The target is a DUF6894 domain-containing protein from Bradyrhizobium, possibly just one domain of it. The site spans several strands, their neighbouring loops and one face of a helix.

Target sequence: MPRFHFDIHEDSRLIKDEDGQNFANVEGARKEAMLTGTSIAREAFVAGRADHVVVDVREDEQTPCLRISIRLEVQELAGDQPRTIA

The starting design is an 84-residue minibinder: HPSPYTRPINITEDEARALAAEHGFEFRAAEEGERTHYLIELPGEDVERILVRREPDGSILLNPLFADYLPPAARALHDALAAR

A model of the two together, with the target as the first chain:
Amino acid sequence: MPRFHFDIHEDSRLIKDEDGQNFANVEGARKEAMLTGTSIAREAFVAGRADHVVVDVREDEQTPCLRISIRLEVQELAGDQPRTIA
Amino acid sequence: HPSPYTRPINITEDEARALAAEHGFEFRAAEEGERTHYLIELPGEDVERILVRREPDGSILLNPLFADYLPPAARALHDALAAR
Repeated sequence: MPRFHFDIHEDSRLIKDEDGQNFANVEGARKEAMLTGTSIAREAFVAGRADHVVVDVREDEQTPCLRISIRLEVQELAGDQPRTIA
Repeated sequence: HPSPYTRPINITEDEARALAAEHGFEFRAAEEGERTHYLIELPGEDVERILVRREPDGSILLNPLFADYLPPAARALHDALAAR
């Protein structure tokens, strides 16, 4: 089975996946990256720890194969909230 | 929640294999240079999970990154390893 590594960025903080996990193909790794990325993002966003989570997936140590980017944007809407004026 | 980095645990390779067997798993060793990765197969998930690795100095390191997504039996093994 190919080995895929899942490096996580929470804003500027890098969590490098030195070991990886073995999947039959890239589709399995993609699903794992989506599960891991959305779970980490949910927790980080709610805790106010980050507003941008990226999962960089590498195949066989060094070959990039996909990137998942999840960004939280919160817009305050207070009726008369300035939007295009200062 | 977050344990983003591998950490050493106080266990020998033989003890780790015995612990895995107690939980219904057999570690498969994958040699990678001077490191050895220890994997379990999760049949029906088409995945092999790397739970621990052995460094060249003989230390055993636990990989917590994916612990939250392990099935209950595999999670129990991970937690038993983490308690060492």

All structures and binding effects here are computed, not measured. Each step makes substitutions in the reference, the best design so far. Residues belong to the binder unless marked as the target's.

Q: What does p.Pro4Gln + p.Leu39Gly + p.Arg53Asp do?

A: It is predicted to weaken binding greatly, leaving no reliable pose. In the reference, loop residue Pro4 rests on target Ile15, Leu39 grazes target Asn22, and third-strand Arg53 forms salt bridges with target Glu18 and Asp19. Aspartate probably repels that acidic pair, though its effect is not isolated.

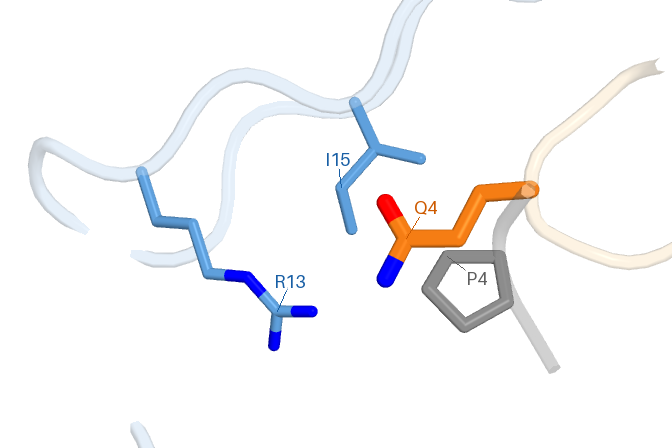
The p.Pro4Gln substitution beside target Arg13 and Ile15, with the old side chain gray, the new one orange and target residues blue. Dashes in these pictures mark polar contacts in a single prediction; the text counts only contacts that most of the models share.

Q: How does p.Glu48Tyr + p.Ile50Tyr fare?

A: It underperforms badly in silico and cannot be placed confidently. On the third strand, Glu48 contacts target Met1 and hydrogen-bonds to target Asn22, while Ile50 lies against target Arg3 and Asp19. Both make backbone hydrogen bonds, so two bulky rings may disrupt a close strand pairing.

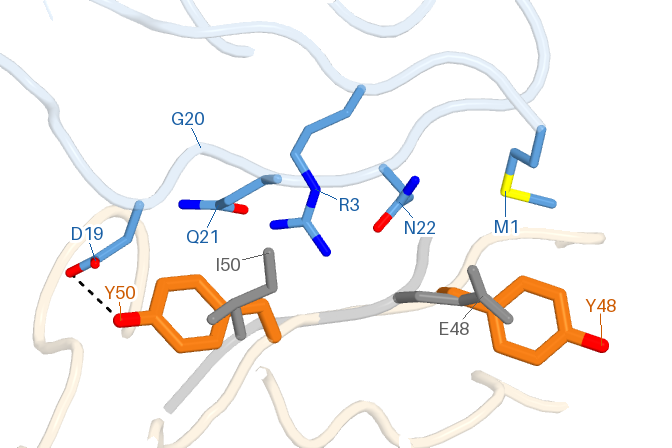
The p.Glu48Tyr + p.Ile50Tyr pair near target Met1, Arg3, Asp19 and Asn22.

Q: What follows from p.Asp46Arg + p.Val47Asn?

A: Predicted binding is much worse, with no dependable pose. Loop residue Asp46 only brushes the target, but Val47 sits against target Phe23. Polar asparagine may suit that aromatic neighbour poorly, and the charge reversal could also contribute.

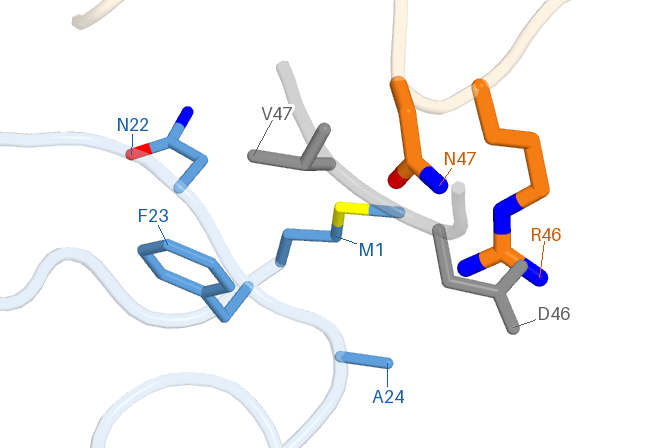
The p.Asp46Arg + p.Val47Asn variant laid onto the earlier pose, near target Phe23 and Ala24.

Q: How does p.Glu32Val + p.Glu48Ser compare?

A: It is far inferior by the score, and its placement is uncertain. Valine cannot keep the salt bridge from the binder's first-strand Glu32 to target Arg3. Serine probably lacks Glu48's reach toward target Met1 and Asn22.

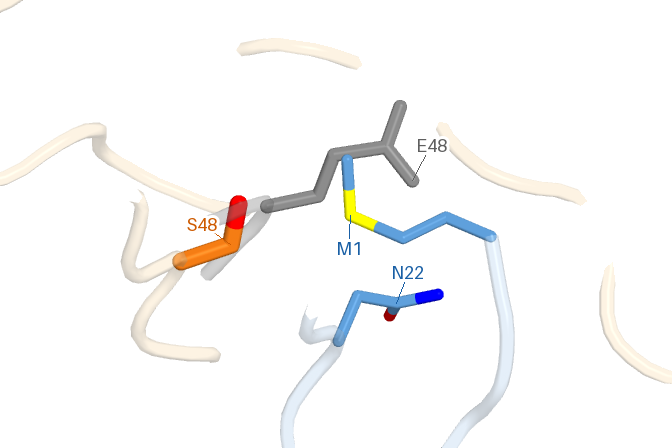
The p.Glu48Ser substitution beside target Met1 and Asn22.

Q: What happens with p.Tyr5Arg + p.Ile50Asn?

A: The pair is predicted to strengthen binding and enters the reference. Loop position 5 loses its contact with target Ile15. Asn50 keeps the backbone bond to target Gln21 and trades isoleucine's packing for hydrogen bonds to the backbone of target Asp19 and Gly20. A small amide plausibly suits this polar stretch, although His37 and Asn63 lose their hydrogen bonds to target Asp19 and neither substitution is tested alone.

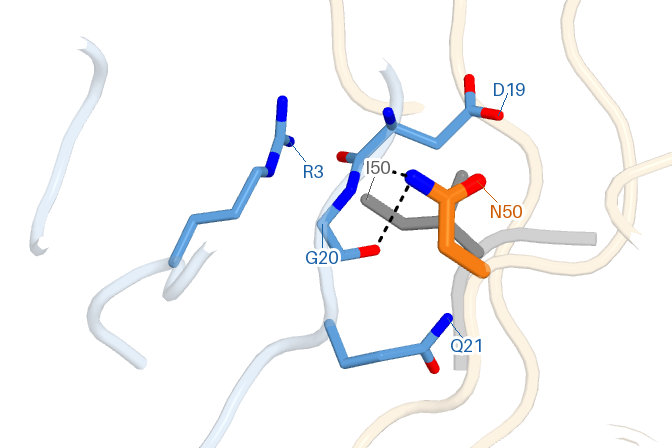
The p.Ile50Asn substitution with target Arg3, Asp19, Gly20 and Gln21.

Q: What is the effect of p.Leu39His + p.Phe66Asn?

A: The variant is predicted to bind far worse, and no convincing complex emerges. Second-strand Leu39 contacts target Asn22 in the reference, and loop residue Phe66 nestles against target Phe6, Gln21 and Thr36. Asparagine probably cannot replace that broad ring.

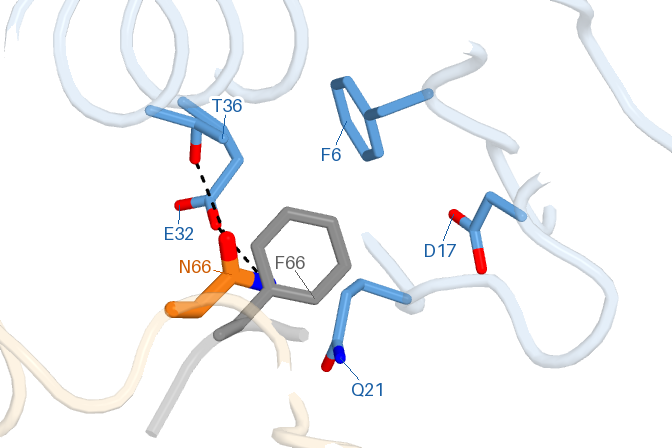
The p.Phe66Asn substitution near target Phe6, Gln21 and Thr36.

Q: How does p.Arg5Tyr + p.Thr6Ser + p.Leu81Phe perform?

A: It underperforms in silico. Tyr5 regains target Ile15, and Ser6 hydrogen-bonds to target Asp19, which threonine only skims. Position 81, in the second helix, has no stable target contact either way. These apparent gains do not explain the decline.

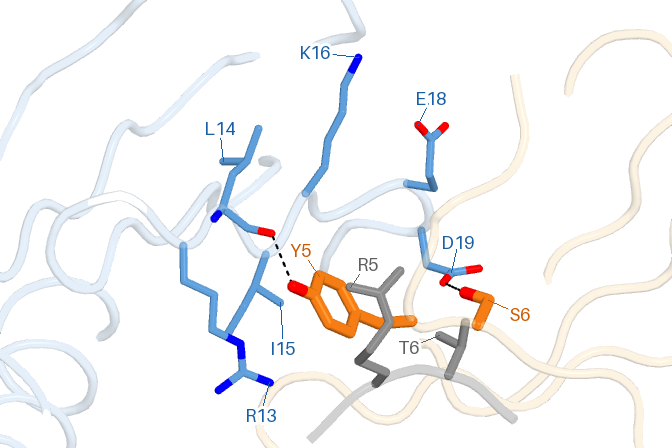
The p.Arg5Tyr + p.Thr6Ser pair near target Ile15, Glu18 and Asp19.

Q: What does p.Glu32Ala + p.Arg49Lys + p.Phe66Val do?

A: Binding is predicted to weaken. Lys49 preserves the third strand's salt bridge to target Glu32, but Ala32 loses the one to target Arg3, and Val66 gives up the packing against target Phe6 and Thr36. Those losses likely outweigh a new bridge from Arg35 to target Glu18.

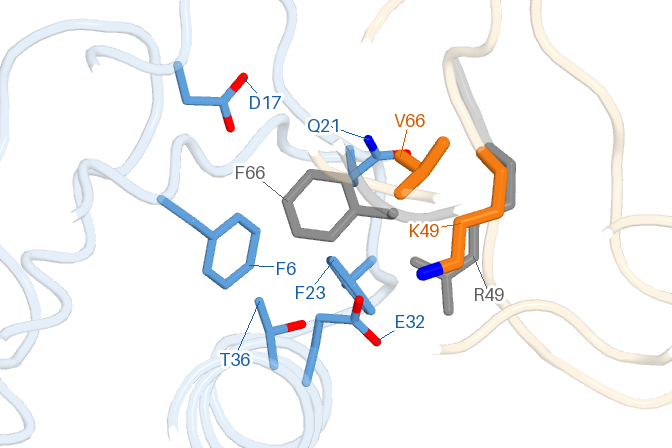
The p.Arg49Lys + p.Phe66Val pair with target Phe6, Gln21, Glu32 and Thr36.

Q: And p.Glu48Tyr + p.Arg49Glu?

A: By the score it is far inferior, with no trustworthy pose. Glutamate replaces the arginine paired with target Glu32, probably turning attraction into repulsion. Tyrosine may again fit poorly beside target Met1 and Asn22.

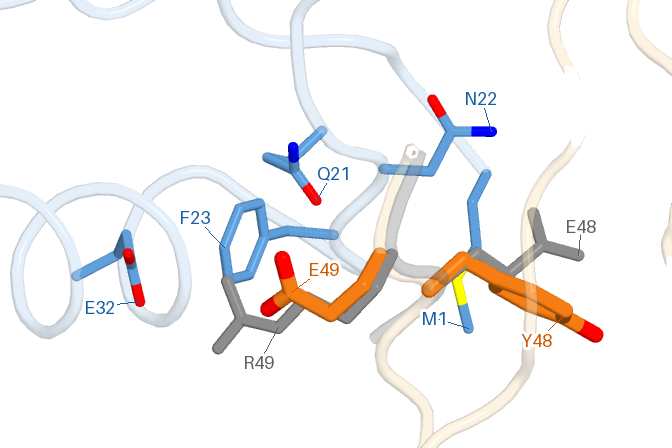
The p.Glu48Tyr + p.Arg49Glu variant laid onto the earlier pose, near target Met1, Asn22 and Glu32.

Q: How does p.Asp46Ser + p.Val47Ala fare?

A: Predicted binding is about unchanged, and the reference stays. Ser46 loses some packing but keeps the backbone hydrogen bond that Asp46 now makes with target Ala24. Ala47 still meets target Phe23, so small side chains seem sufficient here.

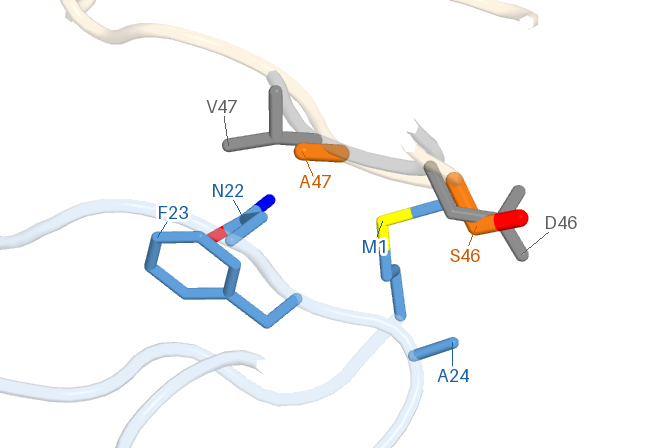
The p.Asp46Ser + p.Val47Ala pair beside target Phe23 and Ala24.

Q: What follows from p.Thr6Ser + p.Glu41Gln + p.Leu81Phe?

A: This variant is superior by the score and becomes the reference. Ser6 hydrogen-bonds to target Glu18 and Asp19, while second-strand Gln41 and helical Phe81 make no lasting target contact. Leu65 gains target Ile15 and Phe66 gains target Ile8 and Ile40, although losses include Arg49's salt bridge and Asp46's backbone bond. The same Ser6 and Phe81 underperform alongside p.Arg5Tyr, so the difference points to keeping Arg5, adding Gln41, or both.

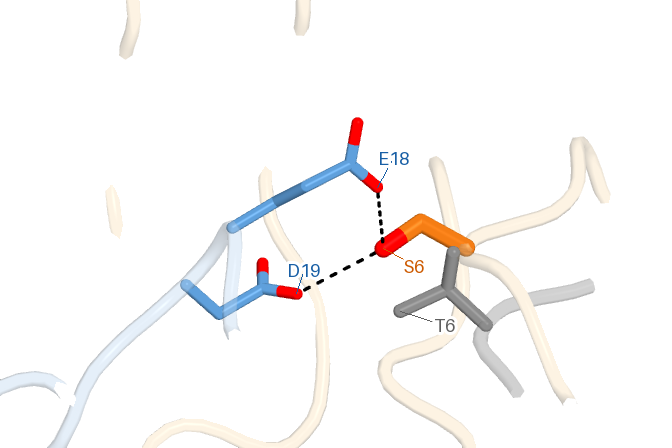
The p.Thr6Ser substitution beside target Glu18 and Asp19.

Q: How does p.Arg5Ala + p.Ala30Leu + p.Phe66His compare?

A: It performs about equally in silico and is not kept. Ala5 loses the salt bridge that Arg5 now makes with target Glu18, and first-strand position 30 still only grazes target Arg3. His66 leaves target Ile8 and Ile40 but stays against target Phe6 and hydrogen-bonds to target Glu32 and Thr36. A polar ring thus appears tolerable.

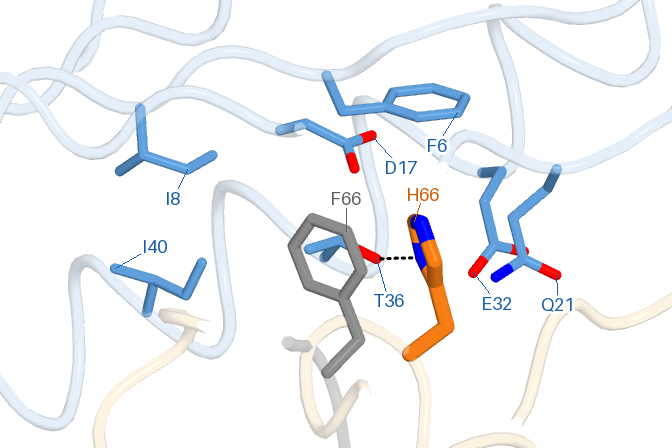
The p.Phe66His substitution among target Phe6, Ile8, Glu32, Thr36 and Ile40.

Q: What happens with p.Val47Leu + p.Phe66Val?

A: It is predicted to bind much worse. Leu47 still touches target Phe23, but Val66 meets target Gln21 instead of target Phe6, Ile8, Thr36 and Ile40. Nearby Tyr69 also loses target Ile40 and Glu43. Valine may be too short to anchor this loop against the target's helix.

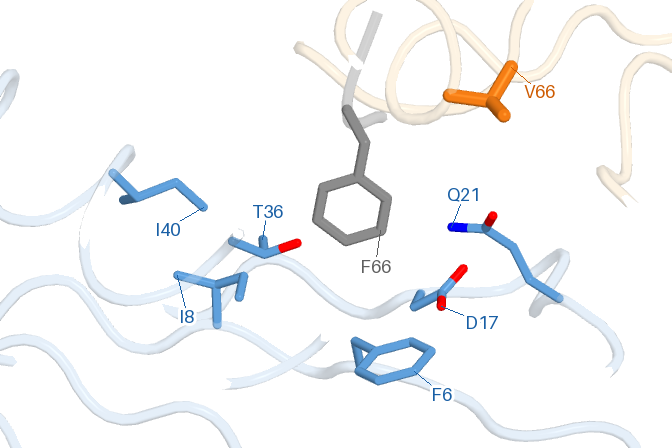
The p.Phe66Val substitution among target Phe6, Ile8, Gln21, Thr36 and Ile40.

Q: What is the effect of p.Ser3Ala + p.Pro4Arg + p.His37Arg?

A: The result is inferior by the score. Ala3 loses a hydrogen bond to target Arg13. Arg4 forms salt bridges with target Glu10 and Glu43 but approaches target Arg49, while second-strand Arg37 lies against target Arg3, as histidine does. Repulsion between these positive charges may outweigh the added contacts.

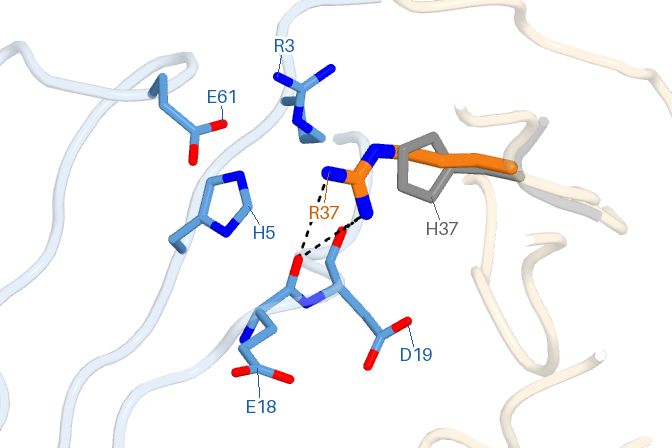
The p.His37Arg substitution near target Arg3 and Asp19.

Q: How does p.His37Asn + p.Leu39Arg + p.Asn63Phe perform?

A: It is predicted to weaken binding sharply, leaving the pose unresolved. In the reference, His37 contacts target Arg3, Leu39 target Asn22, and loop residue Asn63 target Asp19. Phenylalanine may sit poorly against that carboxylate, but the three effects cannot be separated.

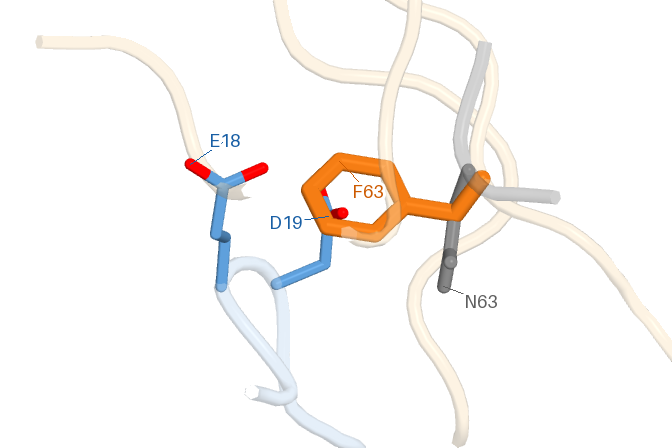
The p.Asn63Phe substitution laid onto the earlier pose, beside target Glu18 and Asp19.

Q: What does p.Ala16Ile + p.Ile40Phe do?

A: It outperforms the reference in silico and is carried forward. Neither position, in the first helix and second strand respectively, holds a target contact before or after. Asp46 regains its backbone bond to target Ala24 and Arg49 its bridge to target Glu32, while Ser6 loses its hydrogen bonds to the target. Larger hydrophobic side chains might adjust the binder's own packing and so act indirectly.

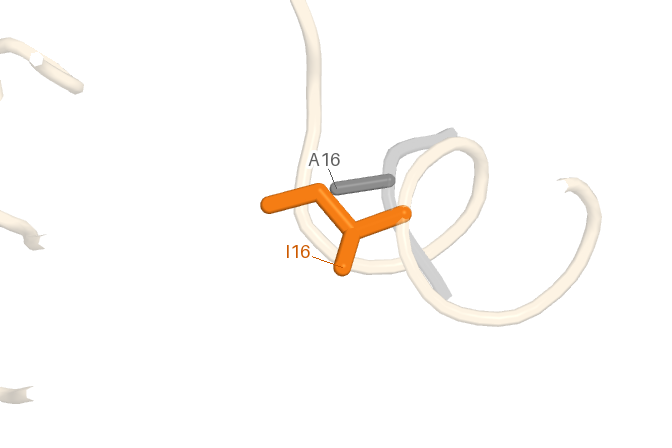
The p.Ala16Ile substitution, with the old binder laid onto the new pose and no target residue near enough to draw.

That step yields the best design overall, predicted to bind far better than the start and with a confidently modelled interface. It carries p.Tyr5Arg + p.Thr6Ser + p.Ala16Ile + p.Ile40Phe + p.Glu41Gln + p.Ile50Asn + p.Leu81Phe.

Final sequence: HPSPRSRPINITEDEIRALAAEHGFEFRAAEEGERTHYLFQLPGEDVERNLVRREPDGSILLNPLFADYLPPAARALHDAFAAR

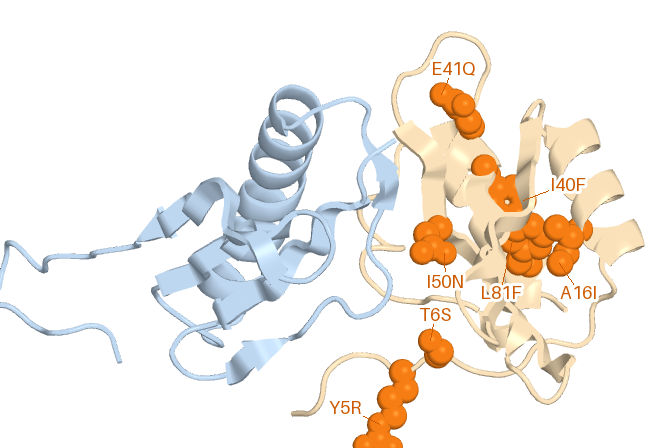
The whole final complex, with the target pale blue, the binder pale orange and side chains that differ from the start as orange spheres.

The predictions favor a binder whose residues 46 to 50 hydrogen-bond along target Asp19 to Ala24. That segment does well with aspartate or serine at 46, a small nonpolar side chain at 47, glutamate at 48, a positive charge at 49 facing target Glu32, and asparagine at 50. They also favor an aromatic ring at 66 against target Phe6 and Thr36, with Tyr69 on the target's helix. Complementary charges complete the interface, pairing binder Glu32 with target Arg3 and binder Arg53 with target Asp19.

Because the substitutions come in groups, individual warnings are inferences. The predictions argue against tyrosine or serine at 48, valine or asparagine at 66, acidic residues at 49 or 53, and arginine at 37 beside target Arg3.